Engineer: The target is the molybdenum cofactor biosynthesis protein MoaE from Aggregatilinea: MGRWVTEDPLLLDPLLLETEDDASGALIVFIGTVRNENDGRPVDGMTYEAHVSLAEKTLADLEAEVVAKFDVRVCRILHRIGALKLGEASVIIVVRGGHRAPAYDASRYAIDELKQRVPIWKEEHYIDGESRYLDGVPLRRKDEAKS

The starting design is a 94-residue minibinder: GEELYAYRREVAGGPIFSLVFRRKPDPDKPDEAAEEAVRIIREKPPIDYDEAVEIAMRAVAGASDEGLRRFLELMIRKFPKASALAAYYLAQLR

Structure prediction before any mutation:
Amino acid sequence: MGRWVTEDPLLLDPLLLETEDDASGALIVFIGTVRNENDGRPVDGMTYEAHVSLAEKTLADLEAEVVAKFDVRVCRILHRIGALKLGEASVIIVVRGGHRAPAYDASRYAIDELKQRVPIWKEEHYIDGESRYLDGVPLRRKDEAKS
Amino acid sequence: GEELYAYRREVAGGPIFSLVFRRKPDPDKPDEAAEEAVRIIREKPPIDYDEAVEIAMRAVAGASDEGLRRFLELMIRKFPKASALAAYYLAQLR
């Protein structure tokens, strides 16, 4: 585990201290948290898995891309992996810049790109115990039976 | 019936792509997992090859960086249309 991926609970204050910048007049924080439902189904937790080395590299690259693409001074991303309980933070993104509009745009871009290209996967823990994201669990499909 | 091992992503309102293995993949043997993934994808081609590669990477989630490189190189060689995401991952692993 390194600068971008951790199994430890995420703390905002250390990230705010790390990214202090007197030249910045805007601070935008995104925090992704574990919800008590997904698509209407009740959830009581979540597990995140990653290719840690690749996730670290892609997160570092994304930080650099955000600063290069937007008029912002800082993009800092920290993602938690392992088992998380309801309400726990899975990801924190800190953006700092001179002005609020580019900072909002950068924060939105960072989380959207993270979800598309960083190799971190989640599995919801549904309370009802039914189907979820499948990782090598047994199943049977009607469509295959009709071939 | 027969026991199958599925790797897939469920998305709200969208299609679900599944890699369905006859034997549980071994992350310590990424070459074997990759060859089986190639066989499955050829039999039932996905609409989105980048998504298929990402789902297949879950079968080798525990692989070393070198093992993952070998997996991605095989996937790209067998499926040239899979694509910007896999190439991006390879560049990051250098």

How does it sit?

Analyst: All structures and outcomes here are computed predictions, not measurements, and real binding may differ. The binder's L4, A6 and R8 form backbone hydrogen bonds along the target's L134 to L139 loop. From helix 2, E54 and R58 meet target W121. From helix 3, D65 reaches target S53 and K57, while L68 rests on target H51 and L54. Helix 4 lays L85, Y88, Y89, Q92 and L93 across target L54, T58, D61, R117 and P119.

Engineer: What does the binder replacement M57L do?

Analyst: It comes out level in the prediction, so the starting design remains the incumbent, our best so far. M57, in helix 2, has a backbone hydrogen bond to target H51. The mutant cannot be placed reliably, so contacts don't explain the tie.

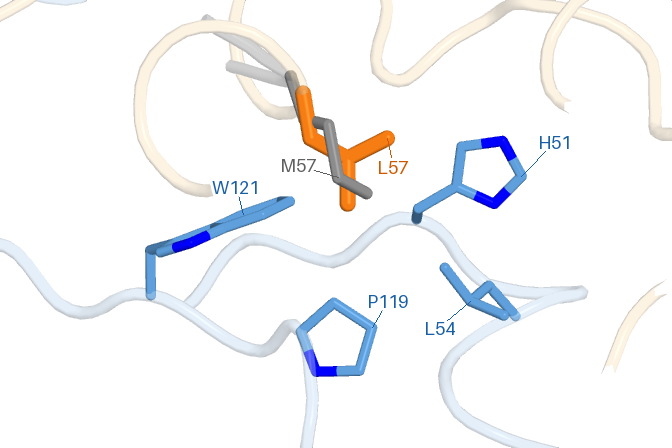
M57L near target H51, L54, P119 and W121, with the old side chain gray, the new one orange and target residues blue. Each close-up shows one of several predicted models, with close polar atoms joined by dashes; only those that persist from model to model count as bonds in the text.

Engineer: And V20W+Y88H?

Analyst: That mutant comes out behind. V20, in strand 2, only grazes target E144, whereas Y88 lies against target T58, D61 and R117 and hydrogen-bonds to D61. The new arrangement is uncertain, and neither replacement can be blamed alone.

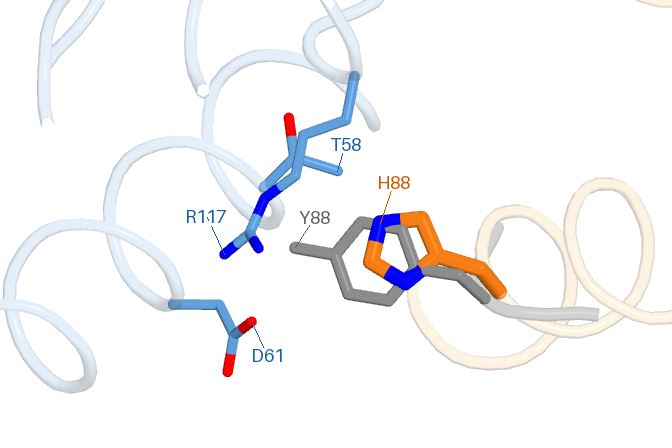
Y88H, laid onto the earlier design's pose, with target T58, D61 and R117.

Engineer: What about L85I?

Analyst: It falls behind the incumbent. L85 leans on target R117. Isoleucine branches closer to the backbone and may fit this helix position less well, though the mutant has no dependable pose to check.

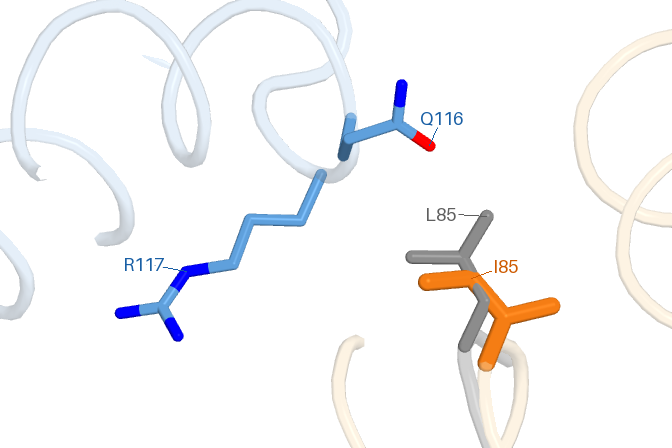
L85I beside target Q116 and R117.

Engineer: How does Y7F+R58Q fare?

Analyst: About even, and the incumbent stays. In strand 1, F7 keeps the contact with target G136 but not D135. Q58 still touches target W121, giving up Y133 and the salt bridge to D135. The binder shifts, its A6 losing a backbone hydrogen bond to target V137 and its R9 gaining a bond to the backbone of target K115. Gains and losses may cancel.

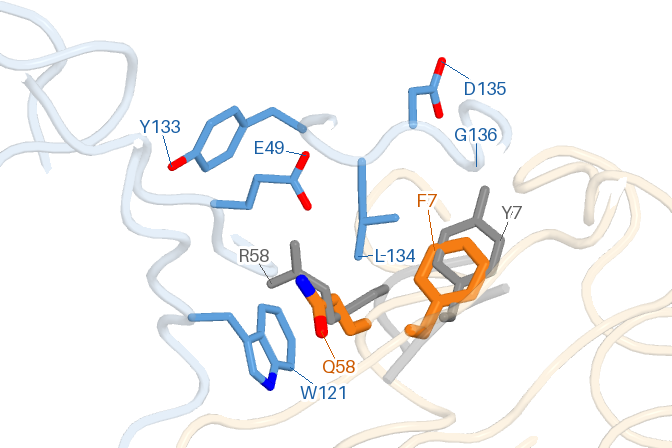
Y7F+R58Q with target E49, W121, Y133, L134, D135 and G136.

Engineer: What happens with L68A?

Analyst: It comes out far ahead in the prediction and becomes the incumbent. Leucine in helix 3 touches target H51 and L54, while alanine touches only H51. The pose shifts, and binder A6 loses its backbone bond to target V137. Perhaps the smaller side chain lets the surrounding helices settle better against the target.

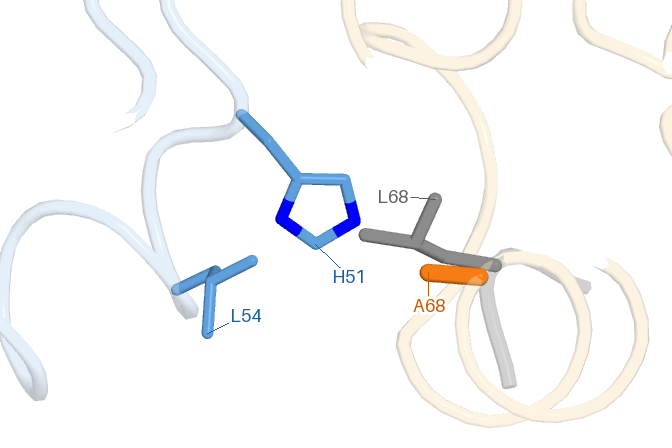
L68A next to target H51 and L54.

Engineer: With A68 in place, what does A6E do?

Analyst: The mutant lands behind. A6, in strand 1, only brushes target L134 through V137, and glutamate rests against target L139. That added contact doesn't explain the setback.

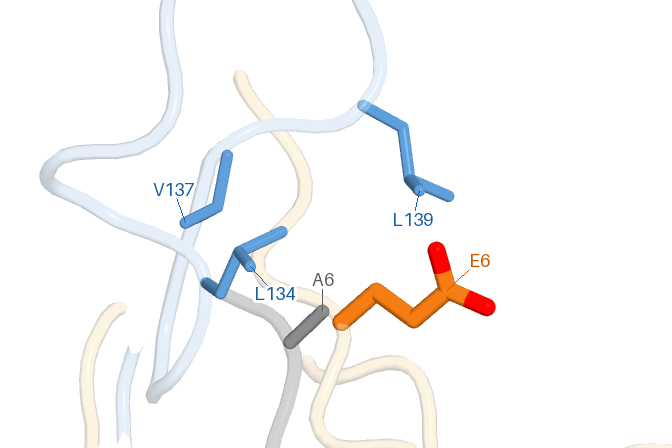
A6E with target L134, V137 and L139.

Engineer: And E3N+Y88D?

Analyst: Far behind, with no trustworthy pose. In the incumbent, loop residue E3 touches target P138, and Y88 spans target T58, D61 and R117. Aspartate would remove the ring and put a negative charge near D61, a plausible cost, but its effect can't be separated from that of E3N.

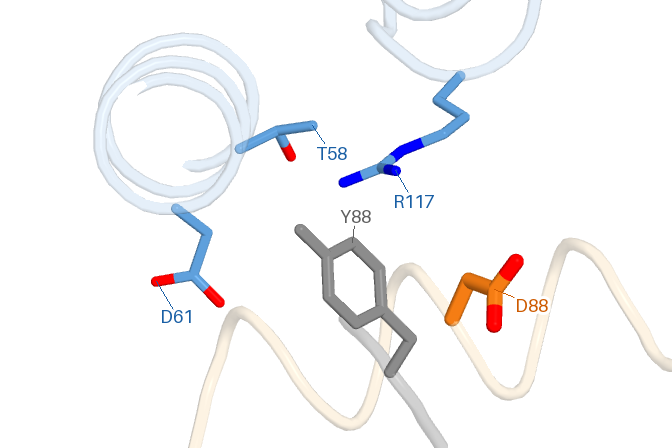
Y88D with target T58, D61 and R117.

Engineer: What about A6E+E54R?

Analyst: This pair comes out ahead, and both replacements join the incumbent. E6 again lies on target L139. In helix 2, E54 contacts and hydrogen-bonds to target W121; R54 keeps the backbone bond there and adds bonds to the backbone of target V118 and I120. Since A6E alone falls behind, E54R probably supplies the gain. Arginine's long reach and hydrogen-bond donors suit exposed backbone carbonyls.

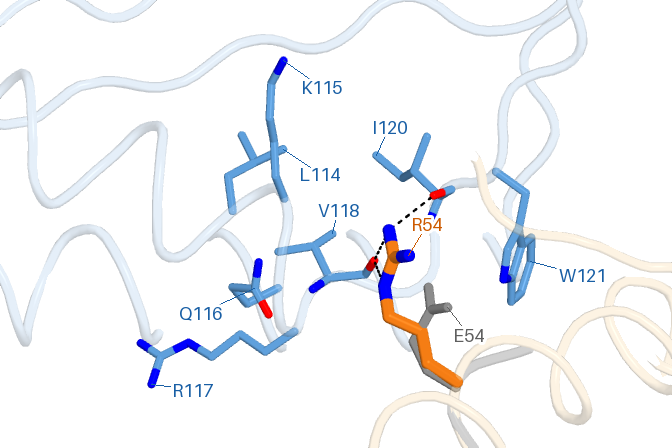
E54R among target L114, K115, Q116, R117, V118, I120 and W121.

Engineer: How does L85D compare with that design?

Analyst: It trails in the prediction. Aspartate might be expected to pair with target R117, where leucine rests, yet it makes no lasting target contact. The binder shifts, and its Y5 and Y7 leave target G136. This position seems to need nonpolar packing along the arginine more than an opposite charge.

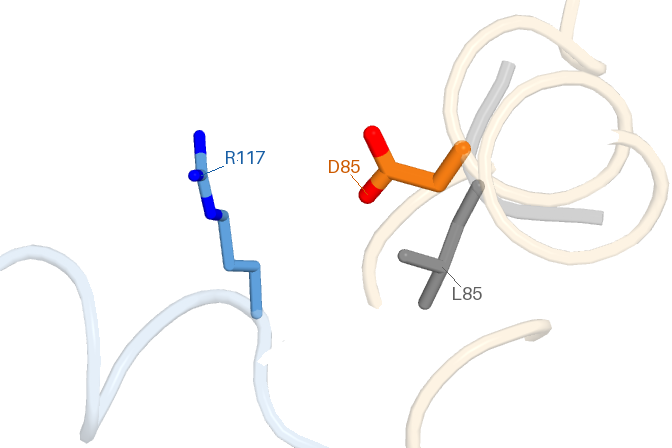
L85D beside target R117.

Engineer: What does A61E do?

Analyst: It drops far behind. A61, in the loop after helix 2, sits against target E49 and W121. Glutamate keeps those contacts but brings its charge close to target E49 and D135, so repulsion is a likely cost. Binder R58 also loses its packing against D135.

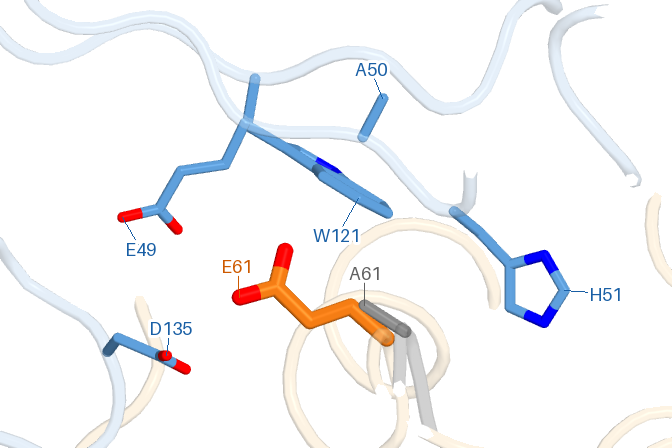
A61E with target E49, A50, H51, W121 and D135.

Engineer: And V60S?

Analyst: The prediction puts it far behind. V60 only skims target H51, and serine holds no steady contact. Binder R54 trades its backbone partners, target V118 and I120, for Q116, and binder A61 leaves target W121. Valine may support the end of helix 2 and so position its neighbours.

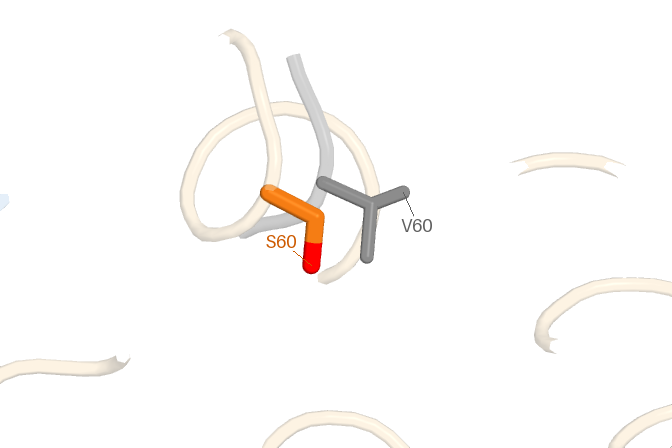
V60S, with no target residue close enough to be drawn.

Engineer: What happens with M57H?

Analyst: That comes out far behind. In the incumbent, M57 nestles against target H51 and W121; the mutant's placement is unresolved. Given the tie for leucine in the starting design, the site may accept aliphatic side chains more readily than a polar ring.

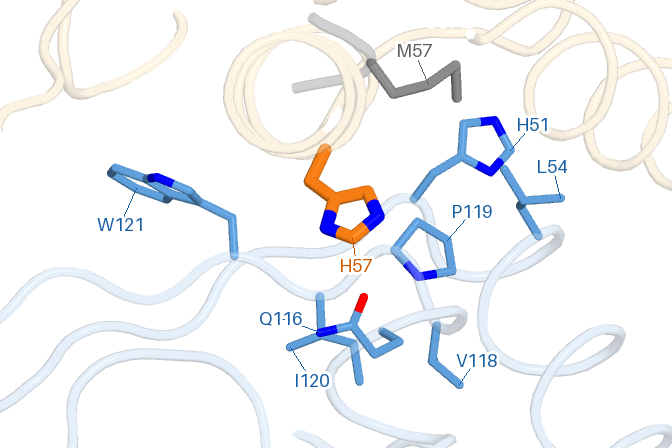
M57H among target H51, L54, Q116, V118, P119, I120 and W121.

Engineer: How about A63V?

Analyst: It is behind by a wide margin. The backbone of loop residue A63 hydrogen-bonds to target H51. A branched valine might distort that loop, but no reliable pose is available to confirm it.

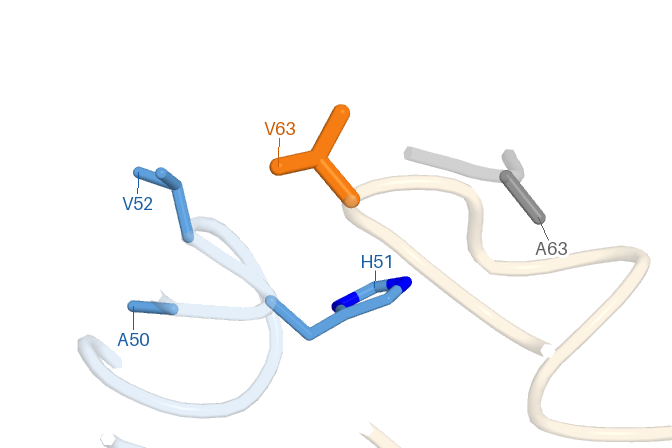
A63V, laid onto the earlier design's pose, with target A50, H51 and V52.

Engineer: What does Y88L give?

Analyst: A mutant far behind the incumbent, with no clear placement. Leucine cannot reproduce tyrosine's side-chain hydrogen bond to target D61, and it offers less surface for target T58 and R117. Hydrophobicity alone appears insufficient here.

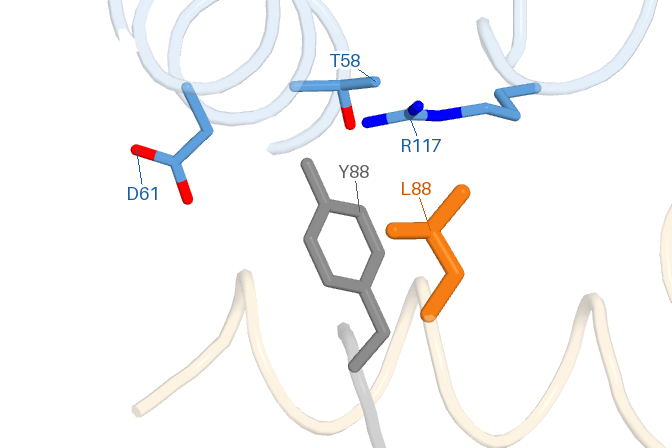
Y88L with target T58, D61 and R117.

Engineer: And A61M?

Analyst: It falls far behind. Alanine's contacts with target E49 and W121 disappear, and methionine finds no stable substitute. Binder A63 loses its bond to target H51, and binder R54 moves from target V118 and I120 to Q116. Methionine is uncharged, so size may be a problem it shares with glutamate.

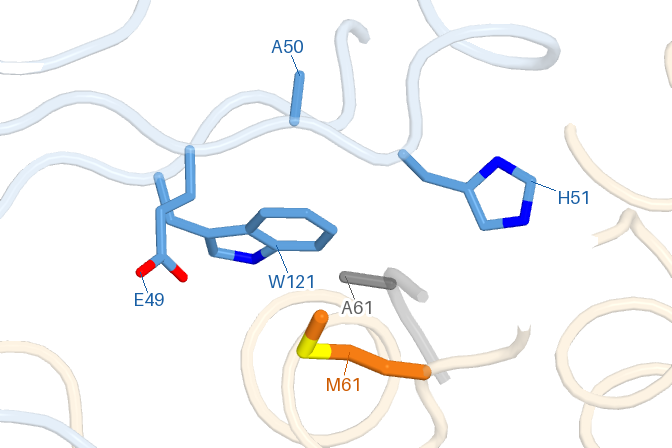
A61M with target E49, A50, H51 and W121.

Engineer: How does L85W do?

Analyst: Far behind in the prediction. Tryptophan keeps the contact with target R117 and adds Q116, but binder L4 loses its backbone bond and packing with target L139, and binder Y5 leaves target G136. The large ring may gain local contact at the expense of the binder's first strand.

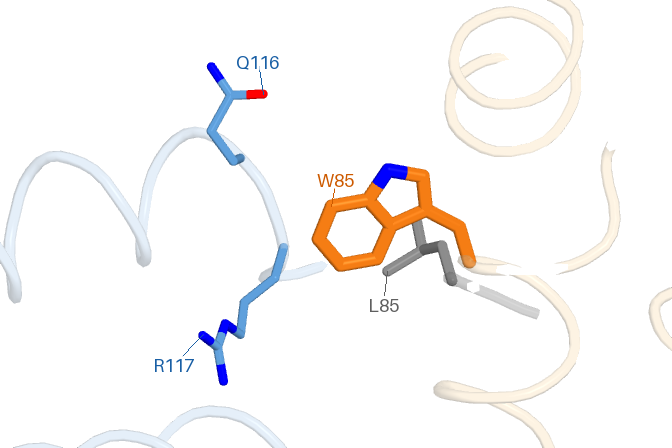
L85W beside target Q116 and R117.

Engineer: What about Q92H?

Analyst: It moves ahead and becomes the incumbent. In helix 4, glutamine lies on target T58 and D61; histidine lies on target K57 and D61, with a backbone hydrogen bond to K57. Binder R54 gains a bond to the backbone of target K115, while binder Y89 leaves target T58. The ring may fit this face of the target helix better.

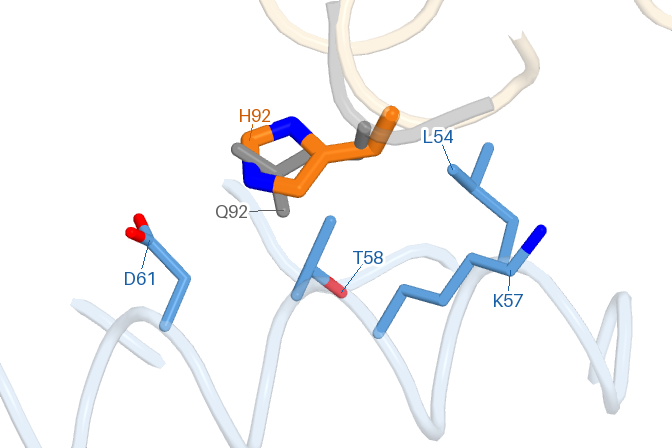
Q92H with target L54, K57, T58 and D61.

Engineer: With H92 in place, what does A61M do?

Analyst: It comes out far behind. Methionine now touches target H51 and W121, where alanine touches E49 and W121. Binder E10 loses its bond to target N38, binder R54 swaps target K115 for Q116, and binder Y88 gains a bond to target R117 but loses packing on D61. Bulk here again seems to unsettle the wider interface.

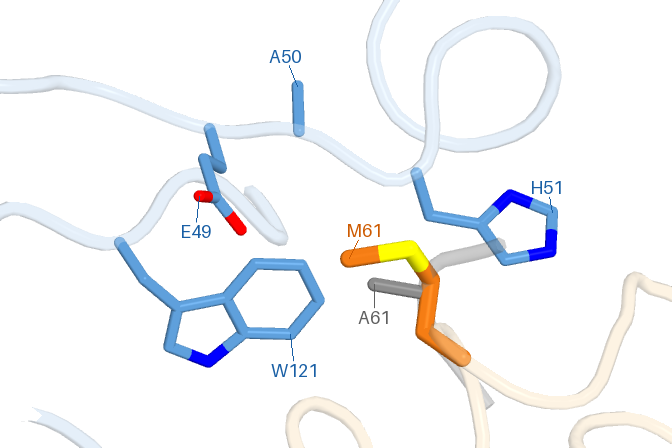
A61M near target E49, A50, H51 and W121.

Engineer: Which design is best overall?

Analyst: The one carrying A6E+E54R+L68A+Q92H. It is far ahead of the start in the prediction, with a confidently modelled interface.

Its sequence is: GEELYEYRREVAGGPIFSLVFRRKPDPDKPDEAAEEAVRIIREKPPIDYDEAVRIAMRAVAGASDEGARRFLELMIRKFPKASALAAYYLAHLR

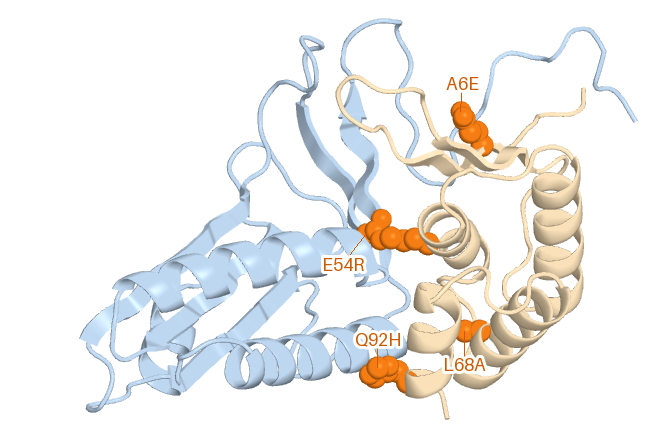
The whole final complex, with the target pale blue, the binder pale orange and the side chains that differ from the start as orange spheres.

Engineer: What does this target want from a binder?

Analyst: The predictions favor arginine at binder position 54, donating hydrogen bonds to the backbone of target K115, V118 and I120. Around target H51 and W121, they favor a compact, nonpolar surface: an aliphatic side chain such as methionine at 57, valine at 60, and alanine at 61, 63 and 68. On helix 4, they favor leucine at 85 against target R117, tyrosine at 88 bonding to target D61, and histidine at 92 against target K57.

The modelled interface also retains binder L4's backbone bond to target L139, binder D65's salt bridge with target K57, and binder Y89 and L93 on target L54, though no mutant tests those positions. E6 is carried along without evidence that it helps.

The predictions argue against bulk or negative charge at binder position 61, valine at 63, serine at 60 and histidine at 57. They also disfavor a beta-branched, acidic or oversized side chain at 85, and giving up the tyrosine at 88.